The binder covers a patch of its target, a phosphotyrosine protein phosphatase I domain-containing protein from Pleomorphomonadaceae, that is built from a strand, parts of two helices and the loops around them. The patch mixes charged side chains, hydrophobic groups and exposed backbone. All structures and effects described here come from computation, with no experiment behind them.

The target sequence is: MQTVDVLFLCETNSATSLMAEALLNQRGDTRIRAFSAGSRPAAAMLPEAAQALEQRAIPTDGLEPKSWTIFALPGGLRPHIVVDLATVTWTEPDCARLAEYATLRWPLRDPALIERKADRRVVTETVLNALQTRISGELMRRIDSVRQAIDSEQPPASKLWA

The starting design, a minibinder of 81 residues, is: SEKELKEKIDEEAYNFALQIIKKFTALGQLKHAEESMKEVLSLFKNNGIILKKNAEERKKELEEEFEKRKKKYEEKEKKKQ

The target's strand carries Arg33 and Phe35, and a neighbouring helix supplies Glu21, Asn25 and Gln26. A loop from Pro59 to Lys66 presents the acidic Asp61 and Glu64, then leads through helical Ile70 and Phe71 into another loop, Leu73 to Leu77. The binder meets this surface mainly with its first two helices. Each trial alters the parent sequence, meaning the best design up to that point, and is judged against it.

The first trial makes the change Ala17→Leu in the binder's first helix, and the modelled interaction stays about the same. Neither side chain keeps a lasting contact with the target, so the added hydrophobic bulk seems to have no partner.

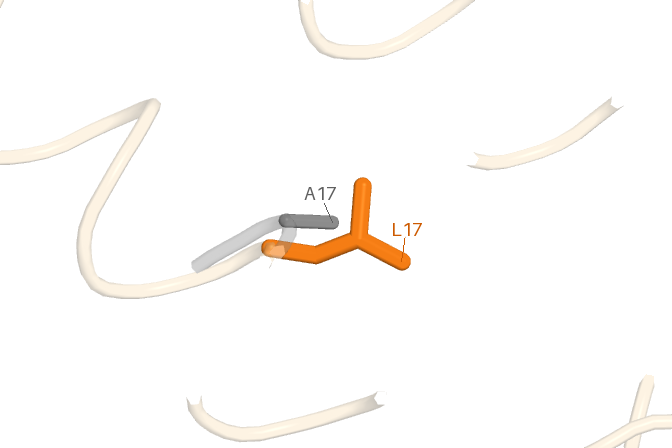
Ala17→Leu, with no target residue near enough to draw; close-ups show the old side chain in gray, the new one in orange and target residues in blue. Here and below, any dashes link polar atoms that lie close in one sampled model; the discussion ignores those that don't recur across predictions.

With Gln19→Phe, also in the first helix, the design is expected to be a weaker binder. Glutamine lies along target Gly62 and Glu64, whereas the ring meets target Phe35 and Lys66. Binder residues 22, 24 and 26 each lose a contact too, suggesting that accommodating the ring shifts the helix.

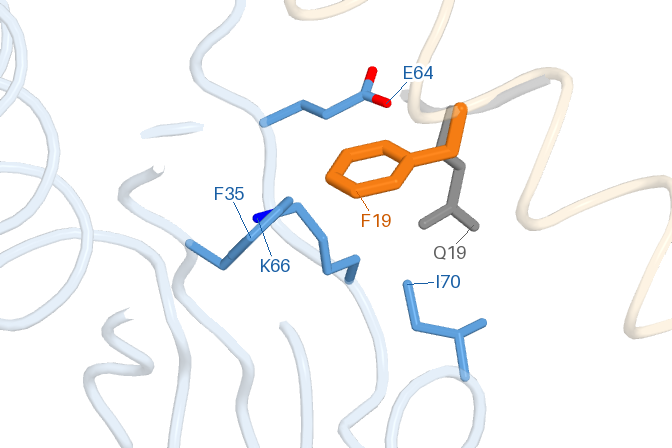
Gln19→Phe, with the old binder laid onto the new pose, among target Phe35, Glu64, Lys66 and Ile70.

In the second helix, Glu39→Trp leaves predicted binding essentially level. The glutamate's salt bridge to target Arg33 disappears, and the indole rests against target Gly76 and Leu77. The new nonpolar contact may make up for the lost charge pair.

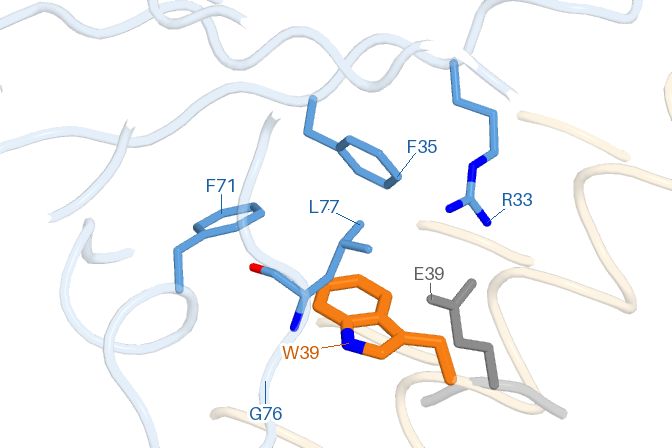
Glu39→Trp with target Arg33, Phe35, Phe71, Gly76 and Leu77.

Ala26→Thr, late in the first helix, makes little difference to the modelled interaction. Threonine keeps alanine's contacts with target Pro59 and Asp61 and adds a hydrogen bond to Asp61. Other contacts slip, including that of binder Phe16 with target Phe35, and the extra bond brings no net benefit.

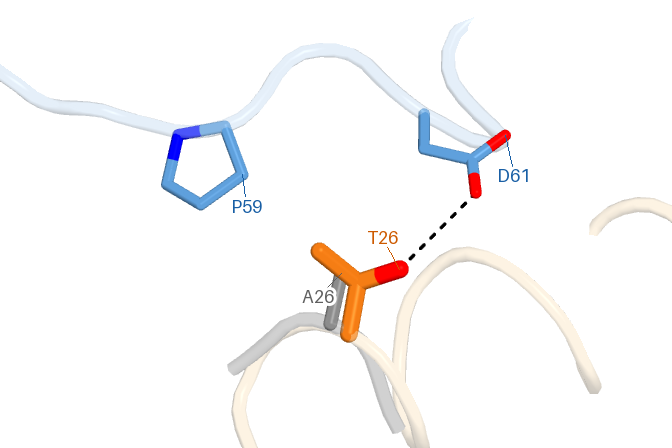
Ala26→Thr beside target Pro59 and Asp61.

The next trial combines Lys23→Arg in the first helix with Ile49→Ala in a binder loop, and the design is expected to bind about as well as before. Lysine forms a salt bridge with target Glu21 and a hydrogen bond to the backbone of target Ala34. Arginine instead bonds to the target backbone at Pro59 and Asp61, apparently exchanging one polar anchorage for another. Residue 49 gives up only a glancing touch on target Leu73.

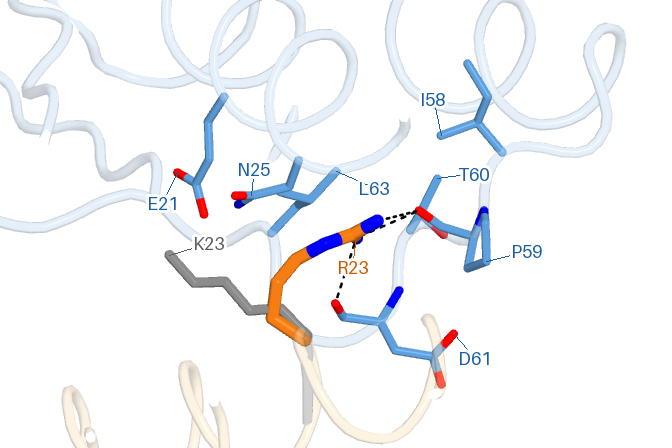
Lys23→Arg with target residues including Glu21, Pro59, Asp61 and Leu63.

When Tyr14→Lys is made in the first helix, the modelled interaction gets stronger. Neither residue has a steady hold on the target, so direct contact does not explain the gain. Elsewhere, binder Lys22 gains a salt bridge to target Glu64 and binder Leu43 reaches target Leu77, while binder His32 loses its hydrogen bonds to the target backbone. The effect may be an indirect one on how the helices sit. Lys14 is carried forward in the parent sequence.

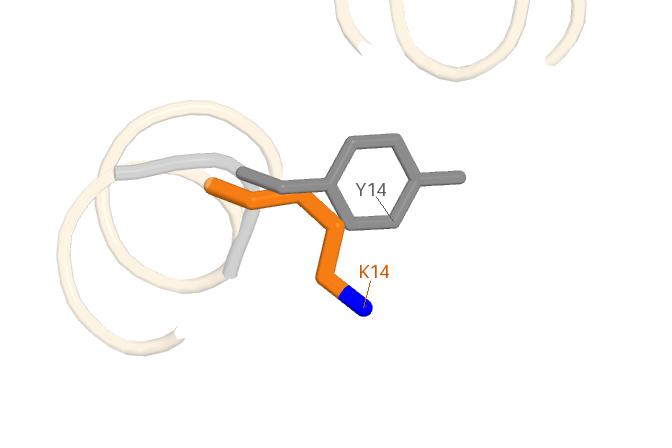
Tyr14→Lys, with no target residue close enough to appear.

Ala26→Trp weakens the modelled interaction. Tryptophan meets the same target residues as alanine, Pro59 and Asp61, while binder Gln19 loses its close fit against target Glu64. The large ring finds no new partner and probably crowds the helix against this loop.

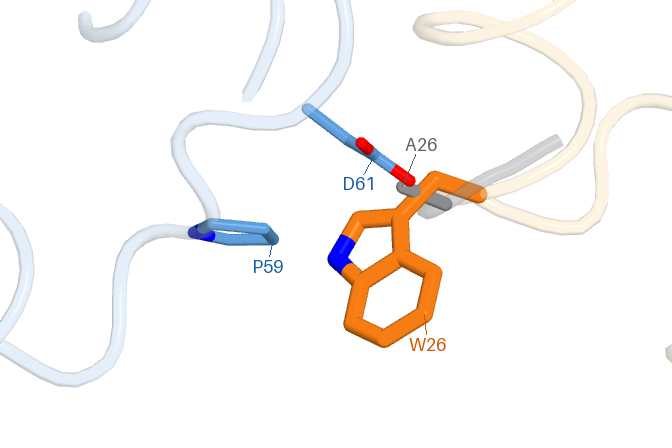
Ala26→Trp next to target Pro59 and Asp61.

Two changes in the first helix, Gln19→Leu and Phe24→Met, together leave predicted binding much as it is. In the current parent sequence, Gln19 hydrogen-bonds to target Glu64 and Lys66; leucine stays against both without those bonds. Methionine keeps the phenylalanine's contact with target Arg33 but not with Asn25. Both replacements seem to fill their places adequately, although their separate effects are unknown.

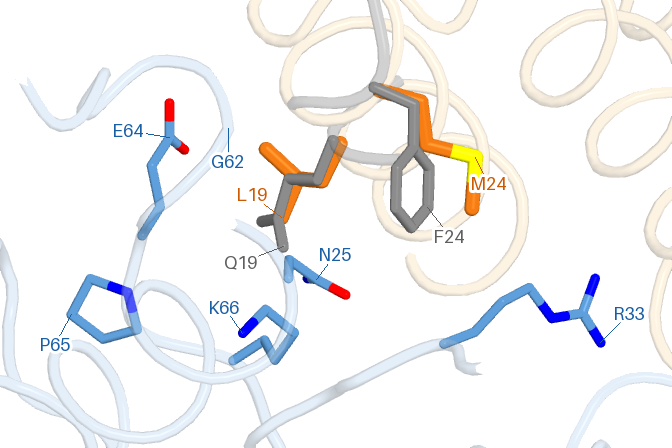
Gln19→Leu and Phe24→Met with target residues including Asn25, Arg33, Glu64 and Lys66.

After Ser36→Val in the second helix, the design is expected to be a much weaker binder. The serine hydroxyl hydrogen-bonds to target Arg33. Valine touches Arg33 and target Phe35 but cannot form that bond, and binder Lys22 and Ala26 lose contacts with the target's acidic loop. A branched, nonpolar group here probably both deprives the arginine of a partner and disturbs the fit.

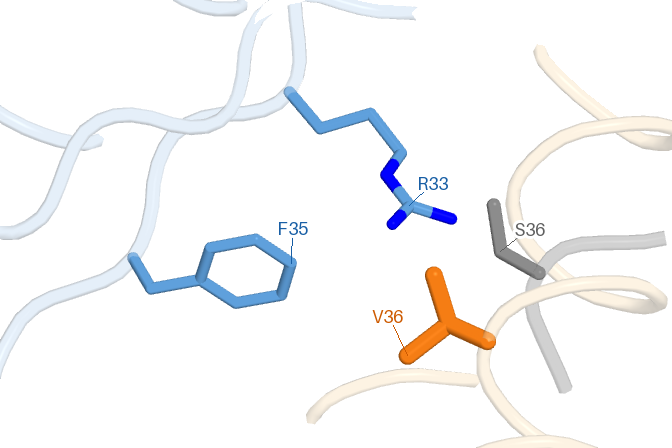
Ser36→Val against target Arg33 and Phe35.

The modelled interaction gets weaker with Ala26→Ser. Serine stays by target Asp61 but loses target Pro59. Alanine and threonine both offer a methyl group to the proline ring, so this site seems to prefer a compact side chain with some nonpolar surface.

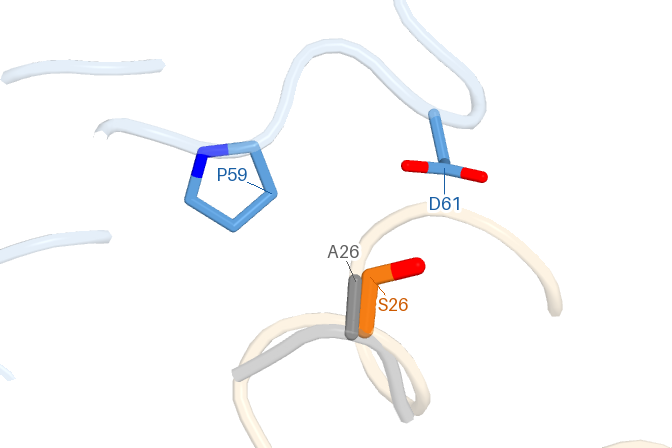
Ala26→Ser near target Pro59 and Asp61.

Glu39→Ala is expected to give a weaker binder. The salt bridge to target Arg33 goes, and alanine only grazes target Leu77. Tryptophan, tried on the earlier parent sequence, also gave up that bridge, but alanine presumably has too little surface to compensate.

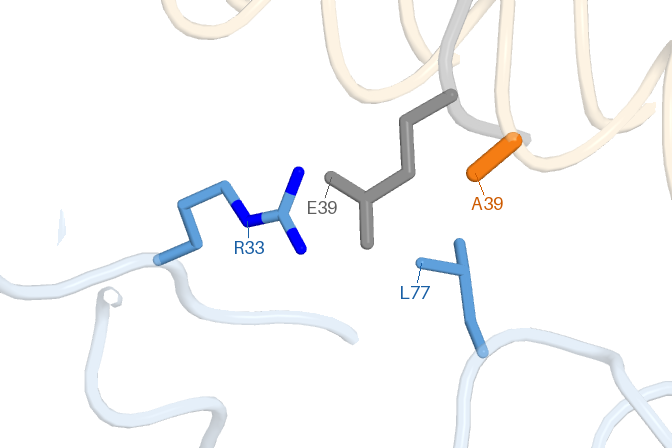
Glu39→Ala with target Arg33 and Leu77.

Pairing Phe16→His with Ile20→Pro in the first helix makes the modelled interaction weaker. Phenylalanine nestles among target Phe35, Lys66, Ile70, Phe71 and Leu77, of which the more polar histidine keeps only Lys66 and Ile70. Proline loses isoleucine's contact with target Phe35 and, lacking a backbone amide hydrogen, may also distort the helix. Either change could be responsible.

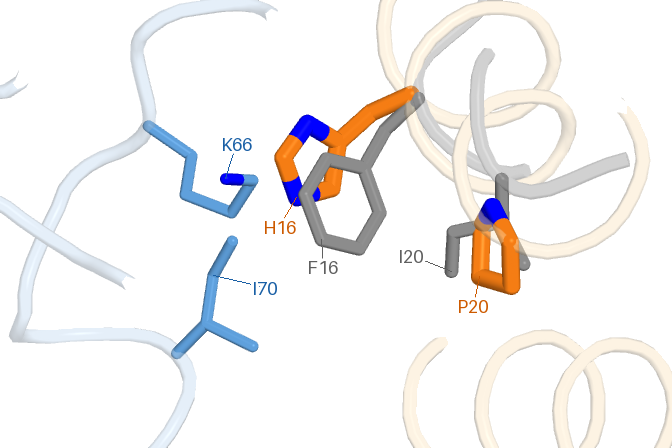
Phe16→His and Ile20→Pro, with the old binder laid onto the new pose, beside target Lys66 and Ile70.

With Phe24→Ser, the modelled interaction gets far weaker. The ring lies against target Asn25 and Arg33, and serine reaches neither; binder Ile20 also comes away from target Phe35. Since the design containing Met24 held level, the likely requirement is hydrophobic bulk, which need not be aromatic.

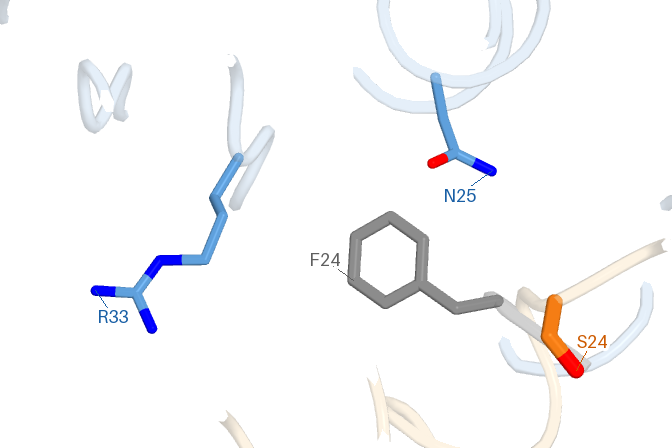
Phe24→Ser with target Asn25 and Arg33.

Another trial joins Ile9→Leu, early in the first helix, to Phe24→Ser, and the result is expected to be a much weaker binder. Leucine preserves isoleucine's contact with target Leu73, while Ser24 again leaves target Asn25 and Arg33 untouched. The serine alone causes a large drop, so it probably accounts for this one.

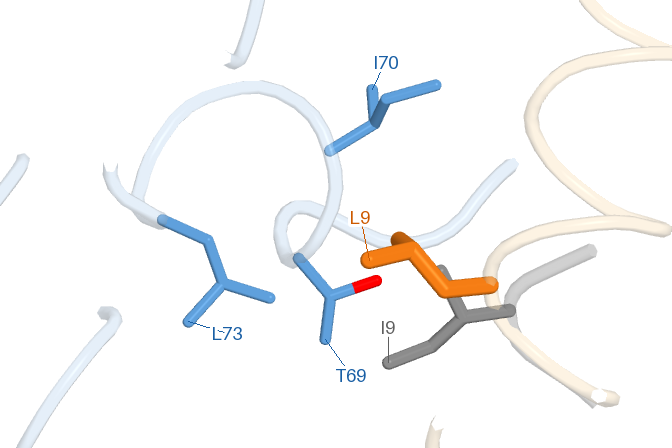
Ile9→Leu near target Thr69, Ile70 and Leu73.

Reversing a charge with Glu39→Arg weakens predicted binding. Arginine hydrogen-bonds to the target backbone at Gly75 and Gly76 and touches target Leu77, but the bridge to target Arg33 is gone. Binder Leu43 and Asn47 also lose contacts with that same loop. The new bonds may merely displace existing ones, while placing a positive charge near Arg33.

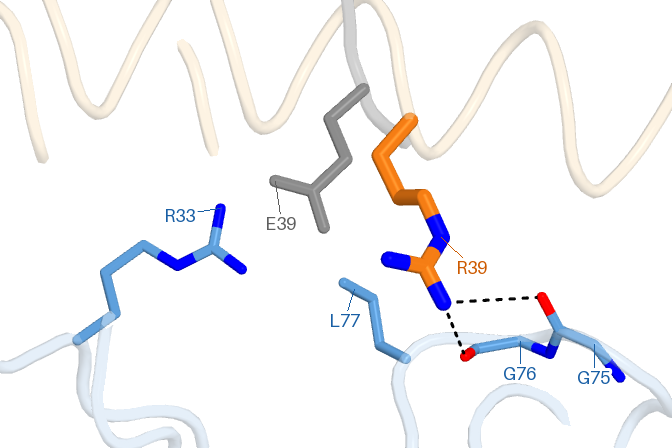
Glu39→Arg with target Arg33, Gly75, Gly76 and Leu77.

Lys23→Gln together with Asn47→Tyr, in the second helix, leaves the modelled interaction roughly unchanged. Glutamine replaces lysine's salt bridge and backbone bond with hydrogen bonds to target Glu21 and Asn25. Tyrosine stays against target Gly75 without asparagine's bond to its backbone. Position 23 thus appears to accept a neutral hydrogen-bond donor, at least in this pairing.

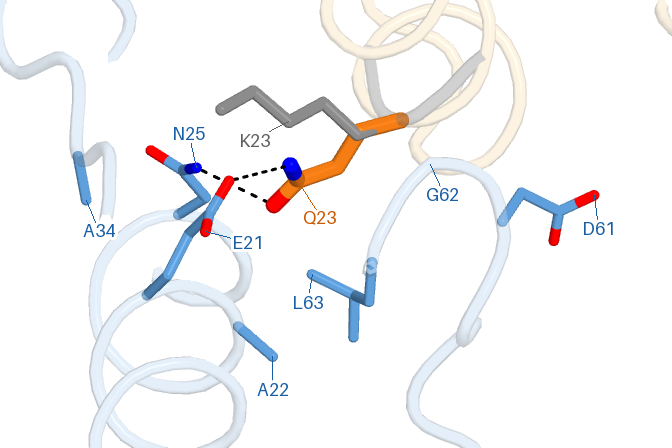
Lys23→Gln with target residues including Glu21, Asn25 and Ala34.

For Lys22→Asp in the first helix, the prediction is a weaker binder. Lysine lies along target Asp61 and Gly62 and forms a salt bridge with target Glu64; aspartate keeps only the Asp61 contact. The bridge also vanishes in the level Gln19→Leu, Phe24→Met design, so repulsion from the acidic loop probably adds to the cost here.

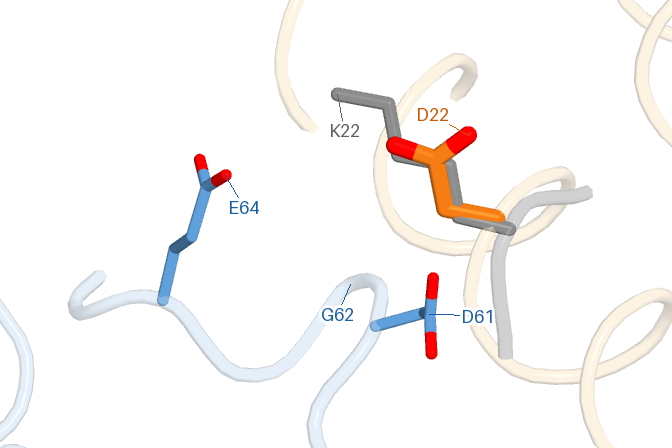
Lys22→Asp facing target Asp61, Gly62 and Glu64.

With His32→Leu and Glu34→Leu, both in the second helix, the modelled interaction gets stronger. Leu32 lies against target Thr30 and Arg33, as histidine does, and binder Ser36 now fits closely against Arg33 besides bonding to it. Residue 34 makes no lasting target contact in either form. Leucine may suit the arginine's aliphatic stem, or the two leucines may steady the helix, but neither change is tested alone. Both are carried forward.

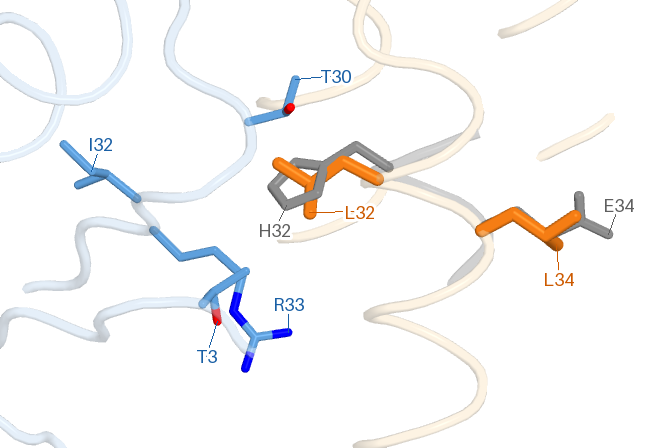
His32→Leu and Glu34→Leu with target Thr3, Thr30, Ile32 and Arg33.

The best design overall therefore carries Tyr14→Lys, His32→Leu and Glu34→Leu. It is expected to be a much stronger binder than the starting design, and its interface is modelled with confidence.

Its sequence is: SEKELKEKIDEEAKNFALQIIKKFTALGQLKLALESMKEVLSLFKNNGIILKKNAEERKKELEEEFEKRKKKYEEKEKKKQ

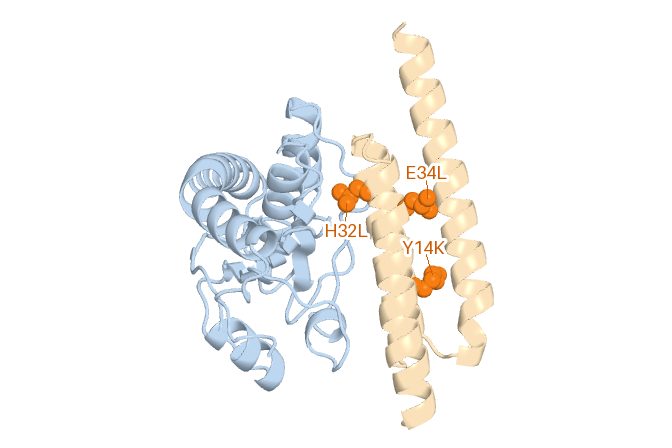
The whole final complex, with the target in pale blue, the binder in pale orange and the side chains that differ from the start as orange spheres.

The predictions favor a binder that surrounds target Arg33 with complementary groups: a bulky hydrophobic side chain at binder position 24, a small hydrogen-bonding serine at 36 and glutamate at 39. Shrinking residue 24 to serine or putting valine at 36 carries the largest predicted costs. At 39, tryptophan can stand in by reaching the target's Leu77 loop, but alanine and arginine are best avoided.

Over the hydrophobic patch around target Phe35, the predictions favor keeping binder Phe16 and Ile20 over the histidine and proline pair. Along the target's acidic loop they favor lysine over aspartate at binder position 22, and alanine or threonine over serine or tryptophan at 26. Binder position 19 takes glutamine or, in the pairing tested, leucine, while phenylalanine is disfavored. Position 23 appears to accept several long hydrogen-bond donors.

Finally, the predictions favor lysine at binder position 14 and leucines at 32 and 34 together. Of these, only residue 32 stays in contact with the target, so positions outside the interface deserve attention once its main contacts are in place.